Researcher: The target is an extracellular serine-rich protein from Ceratocystis, or possibly one domain of it: MQFSLASCLMLMGAATSAMALSLPKNKPPTTIVVTLSDNGFQPNEFDARVGDSVEFRTSGGSGSVVESAFDVPCQLRHAGFSSGMFETNGAETSRVFIVPITNNKPLAFYNGATDRCNVGGHVGVINGMNNGEQSLSDFKSKALGFKGTVENPTITRGGDLKPPAPNPAKD

The starting design is a 67-residue minibinder: NSNVDTDSPEYQEFERAIAMIYFRYRQSGGAISEEEFRRQMREYAARYPDYIRAFLRENPDFAQYFQ

Predicted structure:
Amino acid sequence: MQFSLASCLMLMGAATSAMALSLPKNKPPTTIVVTLSDNGFQPNEFDARVGDSVEFRTSGGSGSVVESAFDVPCQLRHAGFSSGMFETNGAETSRVFIVPITNNKPLAFYNGATDRCNVGGHVGVINGMNNGEQSLSDFKSKALGFKGTVENPTITRGGDLKPPAPNPAKD
Amino acid sequence: NSNVDTDSPEYQEFERAIAMIYFRYRQSGGAISEEEFRRQMREYAARYPDYIRAFLRENPDFAQYFQ
């Protein structure tokens, strides 16, 4: 039975005096559910680790999720993900957009549907700063001030658009 | 080893590849067995021993998949 000590524990509080297996709880990556509604994303700000997935759903009706650069809001980021328009409350058409988290850097996203990004400020941030650049508040302020044409790509990329998974992996 | 630049494009591509192997496993609905998933992880990581060491230092939750 091998346990990798590559987890050499600098992630724990102040002391690492004995390398007893006193690592923080080893929690596998998980799926984070984000709901779009007429009131925006919920949650609209959260942390995620490499290996997490984000599952975007609507709470009735339709919307889209588009990755943005922090300094160019309401526009698709180069190589960013985009869902196309989708909904989760239609019968057999219920679909969710699932994206992988591939690094721990700040990431910005918006709802590309009409009047959501630049009028409603319907944006979100993953791994953002508490304030200043790359914060939710700064990104939302820029989105609300955005004067250009909001991008709403029709192509699904950077994630999977599919029915909600049945109970996650009991395999 | 301990001087891997985790901001380099090369490391970031390694990090992305590991995350994508895991994502595909989780999204497979059982089509990818745990054994095959672990094999893919070990096979890829073996090509980059300094990168995997740095990766596991930053992402200790993944250690279980390389045993």
């Amino acid at each position: 039975m091998q346990f990798s000590l590559a987890s050499c524990l600098m992630l724990m509080g102040a002391a690492t005096s004995a390398m007893a297996l006193s690592l923080p709880k080893n929690k596998p990556p998980t799926t984070i559910v984000v709901t779009l509604s007429d009131n925006g994303f919920q949650p609209n700000e959260f942390d995620a680790r490499v290996g997490d997935s984000v599952e975007f759903r609507t709470s009735g009706g339709s919307g889209s999720v588009v990755e943005s650069a922090f300094d160019v809001p309401c526009q698709l980021r180069h190589a960013g993900f985009s869902s196309g328009m989708f909904e989760t409350n239609g019968a057999e058409t219920s679909r969710v957009f699932i994206v992988p988290i591939t690094n721990n850097k700040p990431l910005a996203f918006y709802n590309g549907a009409t009047d959501r990004c630049n009028v409603g400020g319907h944006v979100g941030v993953i791994n953002g700063m508490n304030n200043g650049e790359q914060s939710l508040s700064d990104f939302k302020s820029k989105a609300l001030g955005f004067k250009g044409t909001v991008e709403n790509p029709t192509i699904t990329r950077g994630g999977d658009l599919k029915p909600p998974a049945p109970n996650p992996a009991k395999d | 080893n301990s001087n891997v630049d985790t901001d380099s494009p090369e490391y970031q591509e390694f990090e992305r590849a590991i995350a994508m192997i895991y994502f595909r496993y989780r999204q497979s609905g059982g089509a990818i067995s745990e054994e095959e998933f672990r094999r893919q992880m070990r096979e890829y990581a073996a090509r980059y021993p300094d990168y995997i060491r740095a990766f596991l230092r930053e992402n200790p939750d993944f250690a279980q998949y390389f045993q």

Where do they meet?

Modeller: The binder's first helix lies across target Ile98 to Asn103 and reaches Thr31, Asp160 and Lys162. Binder Tyr22, Phe55 and Phe62 cover a patch formed by target Pro29, Val50 and Gly51. Every structure and binding outcome here is computed, with none measured.

Researcher: Should Glu15→Gln in the binder's first helix be avoided?

Modeller: No, it boosts predicted binding, and this mutant becomes the working design. Both side chains rest against target Val50 and Asn103, so the contacts don't explain the gain. Glutamine keeps glutamate's reach without its charge, which may make it easier to shield from water.

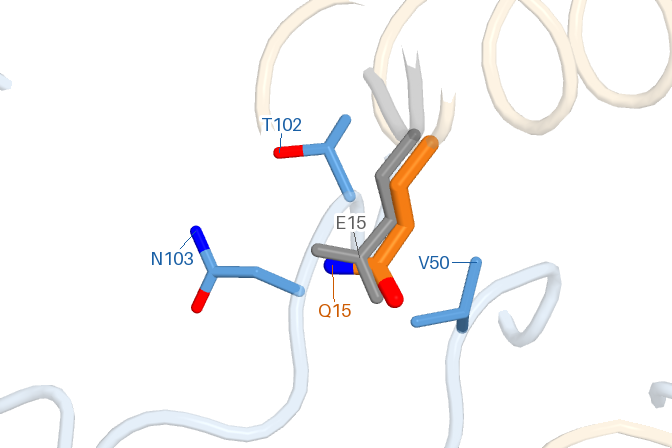
Glu15→Gln beside target Val50, Thr102 and Asn103, with the old side chain gray, the new one orange and target residues blue. The close-ups each come from a single predicted structure, whose polar contacts are dashed; the discussion ignores those that don't recur across predictions.

Researcher: Where does the Gln27→Arg mutant land relative to the working design?

Modeller: Far below it in the predictions. Binder Gln27, further along the first helix, touches target Ile98 and hydrogen-bonds to Lys162. With arginine, no reliable binding arrangement emerges. A longer, positive side chain may be unwelcome beside that lysine.

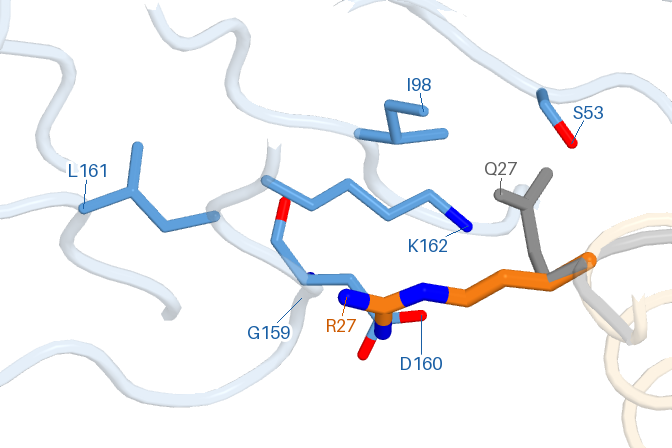
Gln27→Arg, overlaid on the earlier pose, near target Ile98, Asp160 and Lys162.

Researcher: Would Phe55→Trp in the third helix help or hurt the interaction?

Modeller: It is predicted to hurt badly. Phenylalanine sits against target Val50, whereas tryptophan only grazes it. Binder Gln15 also loses Val50 and Gln27 loses target Ile98, despite some new contacts elsewhere. The larger ring seems to shift how the binder sits.

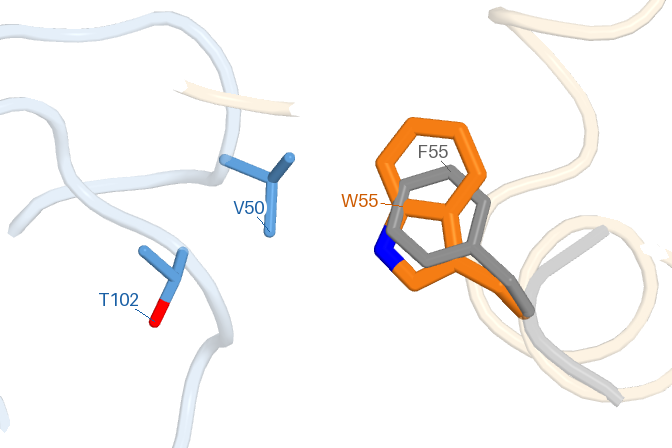
Phe55→Trp near target Val50 and Thr102, with the old binder overlaid on the new pose.

Researcher: How does Phe23→Asn affect the thermodynamic favourability of binding?

Modeller: It is expected to fall sharply. From the first helix, binder Phe23 spans target Ile98, Val99, Pro100 and Asp160, while the mutant cannot be placed with confidence. A small polar amide is probably a poor cover for this largely nonpolar stretch of strand.

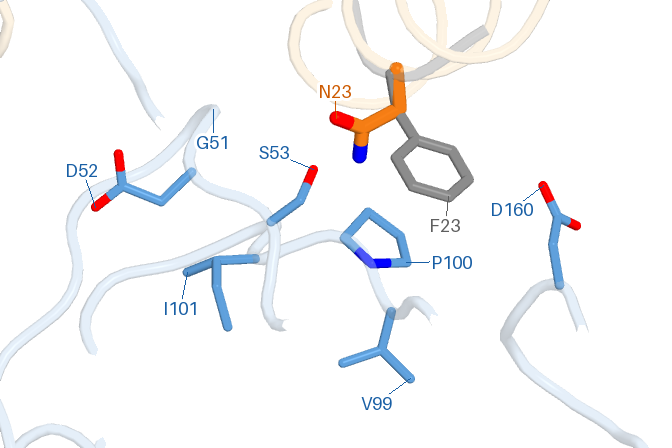
Phe23→Asn, overlaid on the earlier pose, near target Val99, Pro100 and Asp160.

Researcher: Would Gln27→Ile strengthen the binder's grip?

Modeller: No, predicted binding stays roughly where it was, so glutamine remains. Isoleucine keeps the backbone hydrogen bond to target Lys162 but gives up the side-chain bond and the Ile98 contact. It touches target Asp160 instead, which binder Phe23 no longer does. The glutamine amide therefore looks replaceable.

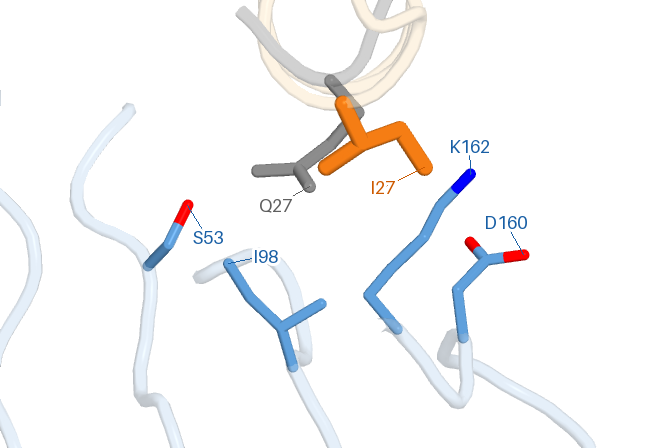
Gln27→Ile among target Ile98, Asp160 and Lys162.

Researcher: How would you rate Phe62→Tyr in the fourth helix?

Modeller: Very harmful, the prediction suggests. Phenylalanine lies over target Pro29, Val50 and Gly51. Tyrosine keeps Pro29 and hydrogen-bonds to the Val50 backbone, but loses the other packing. Accommodating the hydroxyl apparently costs more than the new bond returns.

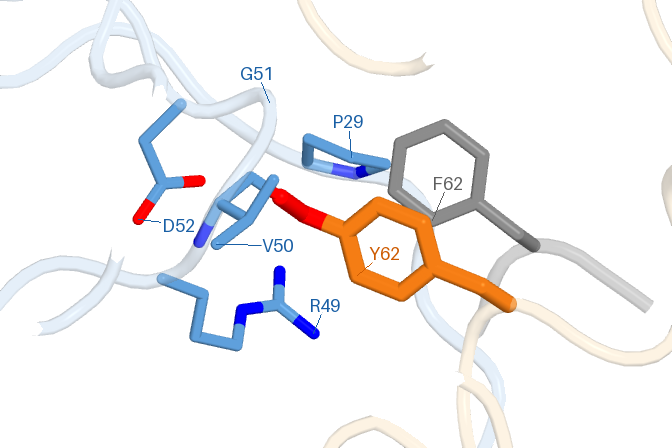
Phe62→Tyr beside target Pro29, Val50 and Gly51.

Researcher: Should Gln15→Asn be avoided?

Modeller: Yes, predicted binding drops steeply. Glutamine reaches target Val50 and Asn103, while asparagine merely brushes Thr102. The amide is the same but the chain is one carbon shorter, which suggests that reach matters here.

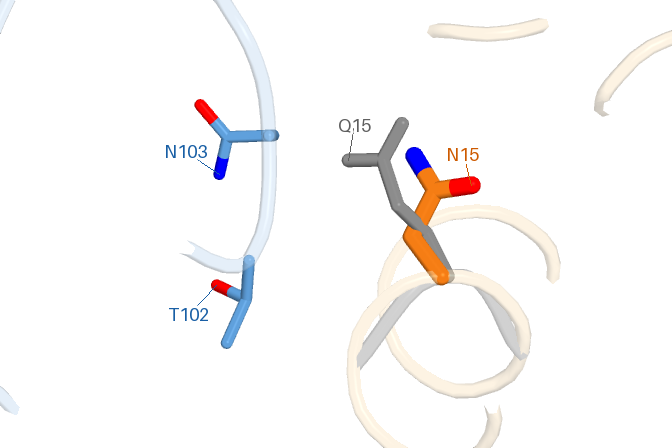
Gln15→Asn near target Thr102 and Asn103, with the old binder overlaid on the new pose.

Researcher: Where does Arg26→His land against the working design?

Modeller: Far below it, as modelled. Binder Arg26, on the first helix, lies against target Thr30 and hydrogen-bonds to Thr31. Histidine yields no dependable complex. Its short, rigid ring may fit poorly, though there are no trustworthy contacts to show that.

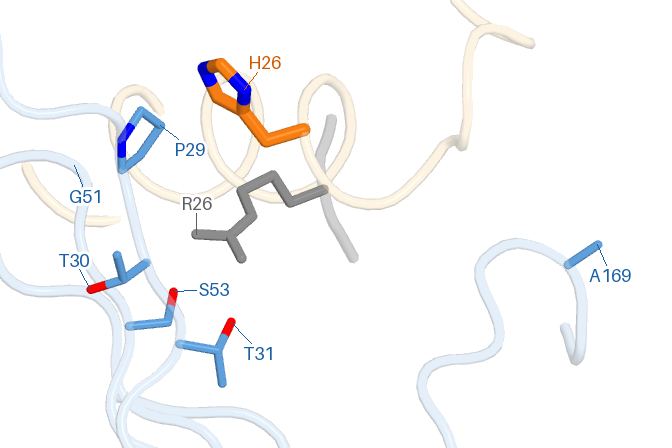
Arg26→His near target Pro29, Thr30 and Thr31.

Researcher: Would Arg26→Gln help or hurt?

Modeller: It hurts predicted binding. Glutamine finds no lasting partner in place of target Thr30 and Thr31, and binder Asp61 loses its touch on target Asn26. Those losses may contribute, but they don't establish that arginine is required.

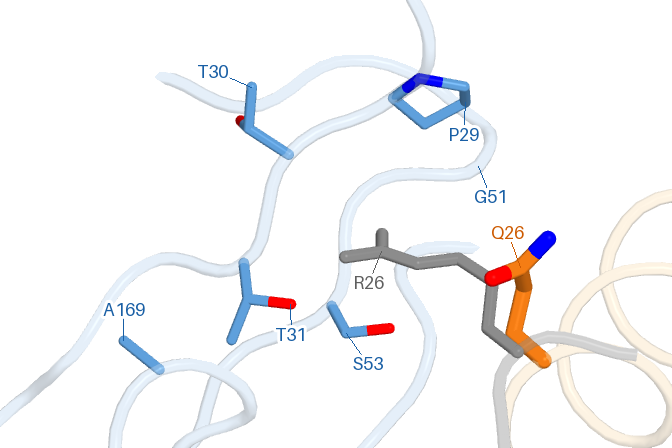
Arg26→Gln near target Pro29, Thr30 and Thr31.

Researcher: What does Phe23→Trp do to the favourability of binding?

Modeller: It goes down a long way in the prediction. Tryptophan keeps target Pro100 and Asp160 and adds Gly159, but leaves Ile98 and Val99. Binder Arg26 also loses its bond to target Thr31, and binder Gln27 its contact with Ile98. With asparagine also faring badly, this surface seems to need both phenylalanine's nonpolar character and its size.

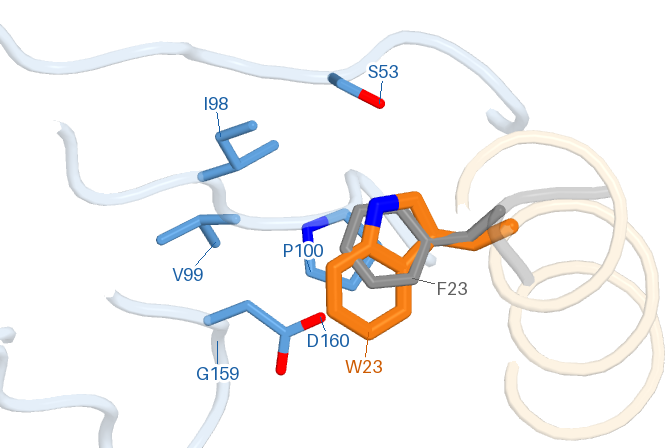
Phe23→Trp among target Ile98, Val99, Pro100, Gly159 and Asp160.

Researcher: Would Phe55→Leu tighten the grip?

Modeller: No, it greatly weakens the modelled grip. The ring that meets target Val50 is gone, and the binder has no convincing placement. Leucine and tryptophan are both hydrophobic, so shape probably matters here as well.

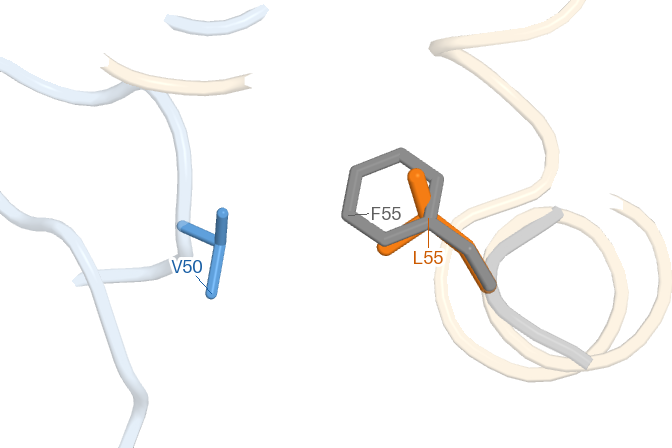
Phe55→Leu, overlaid on the earlier pose, beside target Val50.

Researcher: Rate Arg16→Gly as a change to the binder.

Modeller: Most likely beneficial, going by the prediction, and it joins Gln15 in the working design. Arginine leans on target Thr102 from the first helix, while glycine hardly reaches it. The contacts don't explain the gain, and glycine usually destabilizes helices. Removing bulk or charge beside Thr102 may outweigh that cost.

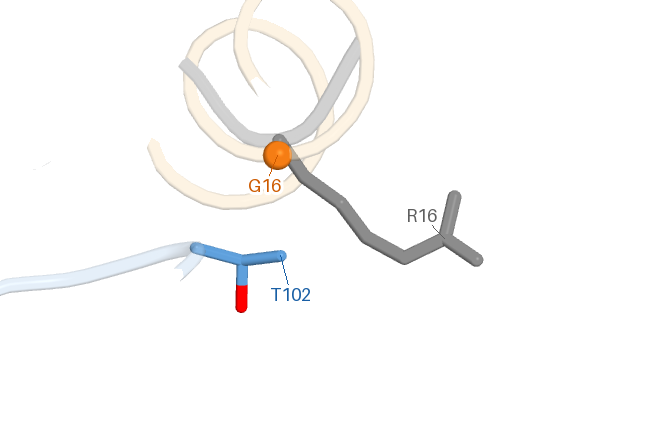
Arg16→Gly beside target Thr102.

Researcher: Should Arg26→Lys be avoided?

Modeller: Not necessarily; it is predicted to be neutral, and arginine stays. In this working design, arginine hydrogen-bonds to target Thr31 and the Pro29 backbone. Lysine only skims target Asp171, and binder Tyr22 loses target Gly51. Those hydrogen bonds appear dispensable in this setting.

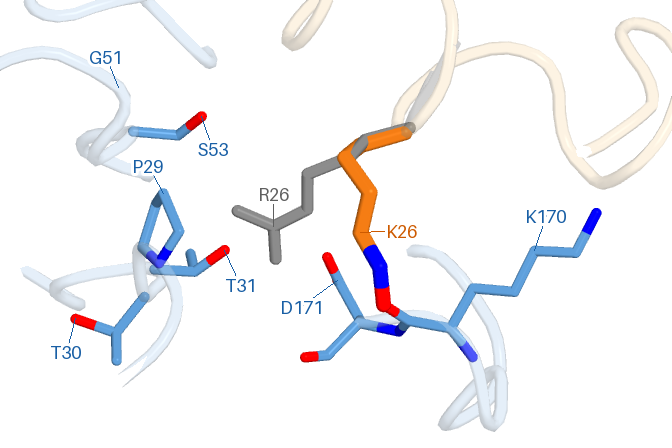
Arg26→Lys near target Pro29, Thr31 and Asp171.

Researcher: Where does Gln27→Val fall relative to the working design?

Modeller: Below it in predicted binding. Glutamine meets target Ile98 and Lys162, whereas valine offers only a backbone hydrogen bond to Lys162. Binder Phe23 also loses target Asp160, and binder Asp61 its bond to the backbone of target Lys27. Unlike isoleucine, valine may be too short to make a compensating contact.

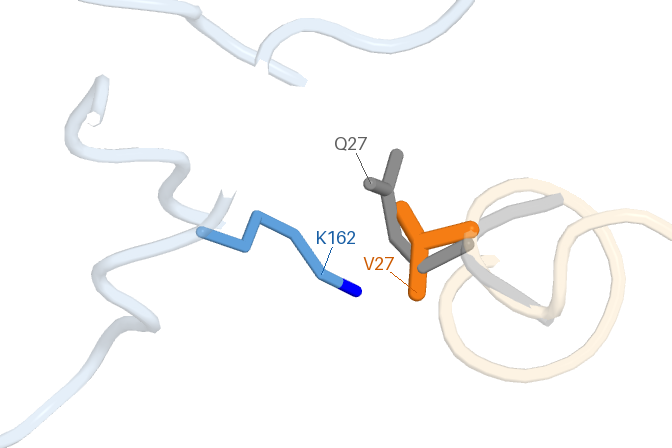
Gln27→Val beside target Lys162, with the old binder overlaid on the new pose.

Researcher: Would Asp61→Ser in the fourth helix help or hurt?

Modeller: It is predicted to help, and it is carried forward. Aspartate touches target Asn26 and Lys27, hydrogen-bonds to the Lys27 backbone and forms a salt bridge with Arg49. Serine makes only glancing contact with target Lys25, Lys27, Pro29 and Arg49, while binder Pro60 moves from target Asn26 to Lys25. That doesn't clearly explain the gain, though an exposed salt bridge often contributes little because both charges are already well solvated.

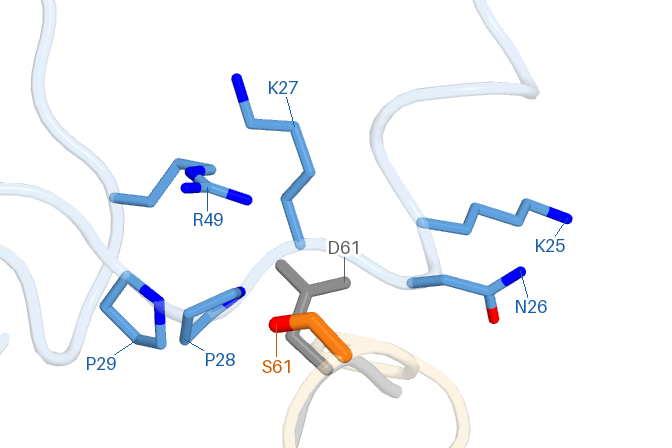
Asp61→Ser among target Lys25, Asn26, Lys27, Pro29 and Arg49.

Researcher: How is the favourability of binding affected by Gln27→Asn?

Modeller: It is essentially unchanged in the prediction, so glutamine is kept. Asparagine gives up target Ile98 but hydrogen-bonds to Asp160 as well as Lys162. As with isoleucine, reaching Asp160 may make up for what is lost.

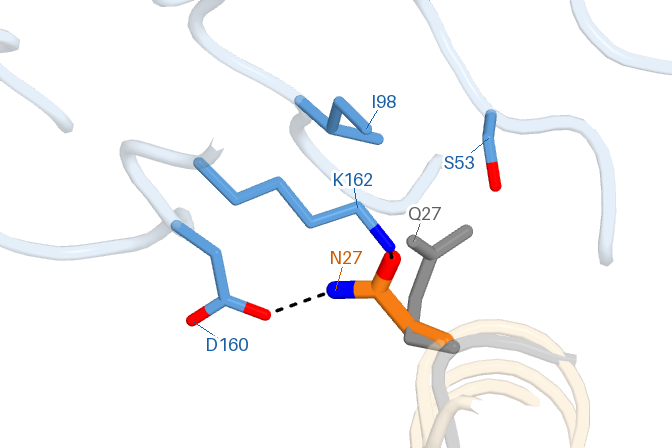
Gln27→Asn among target Ile98, Asp160 and Lys162.

Researcher: Would Arg26→Val strengthen the hold on the target?

Modeller: No, computed binding stays about level, and arginine remains. Arginine now forms a salt bridge with target Asp171, while valine has no consistent partner, so that bridge seems to add little. The contacts don't explain why valine is tolerated when glutamine and histidine are not, although those mutants come from an earlier working design.

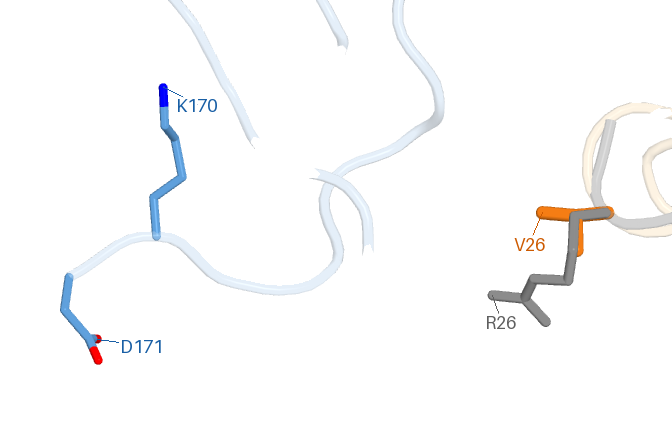
Arg26→Val near target Lys170 and Asp171.

Researcher: How do you rate Ala19→Tyr?

Modeller: Most likely very harmful to binding, according to the prediction. Binder Ala19, on the first helix, sits against target Thr102, and with tyrosine no credible complex appears. The helix probably passes too close to the target to fit a large ring.

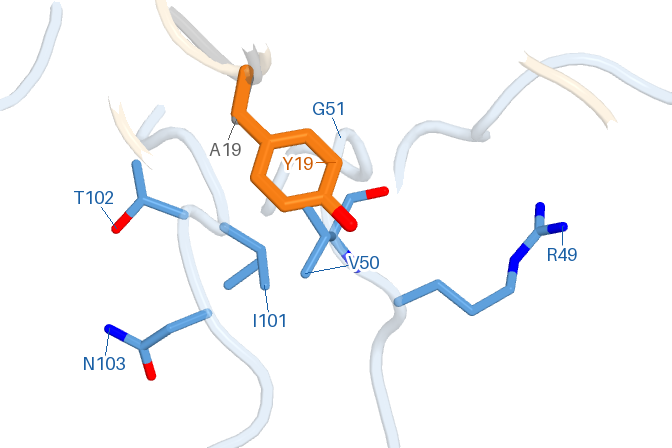
Ala19→Tyr, overlaid on the earlier pose, near target Val50, Ile101 and Thr102.

Researcher: Which design comes out best overall?

Modeller: The one with Glu15→Gln + Arg16→Gly + Asp61→Ser, which is predicted to bind far better than the start and has a confidently modelled interface: NSNVDTDSPEYQEFQGAIAMIYFRYRQSGGAISEEEFRRQMREYAARYPDYIRAFLRENPSFAQYFQ

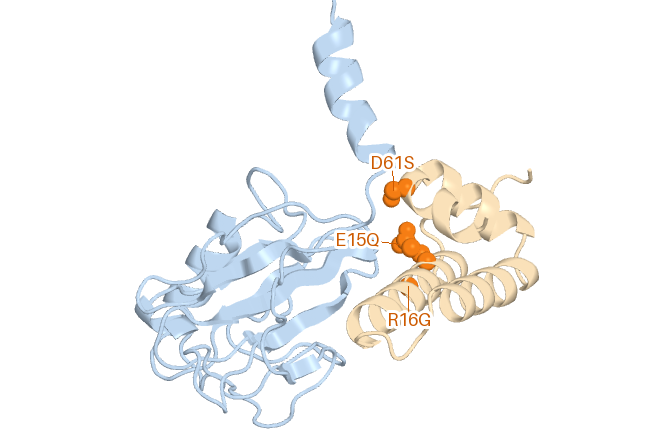
The whole final complex, with the target pale blue, the binder pale orange and side chains that differ from the start as orange spheres.

Researcher: What does this target want from a binder?

Modeller: The predictions favor closely fitted phenylalanines: binder Phe23 on target Ile98 to Pro100, Phe55 on target Val50, and Phe62 on target Pro29, Val50 and Gly51. Every replacement tried for them, whether larger, smaller or more polar, fares much worse. Binder Met20 and Tyr22 add packing and Arg24 pairs with target Asp160, but their importance is untested.

Around that core, the predictions favor a neutral side chain with glutamine's reach at binder position 15, glycine over arginine at 16, a small residue at 19 and serine over aspartate at 61. Position 27 accepts glutamine, asparagine or isoleucine, each meeting target Lys162 and a neighbour, but disfavors valine and especially arginine. Position 26 tolerates lysine or valine in the later designs, while glutamine and histidine fare worse in an earlier one. Above all, the predictions argue against crowding position 19, shortening position 15, or trading well-fitted aromatic packing for an extra hydrogen bond.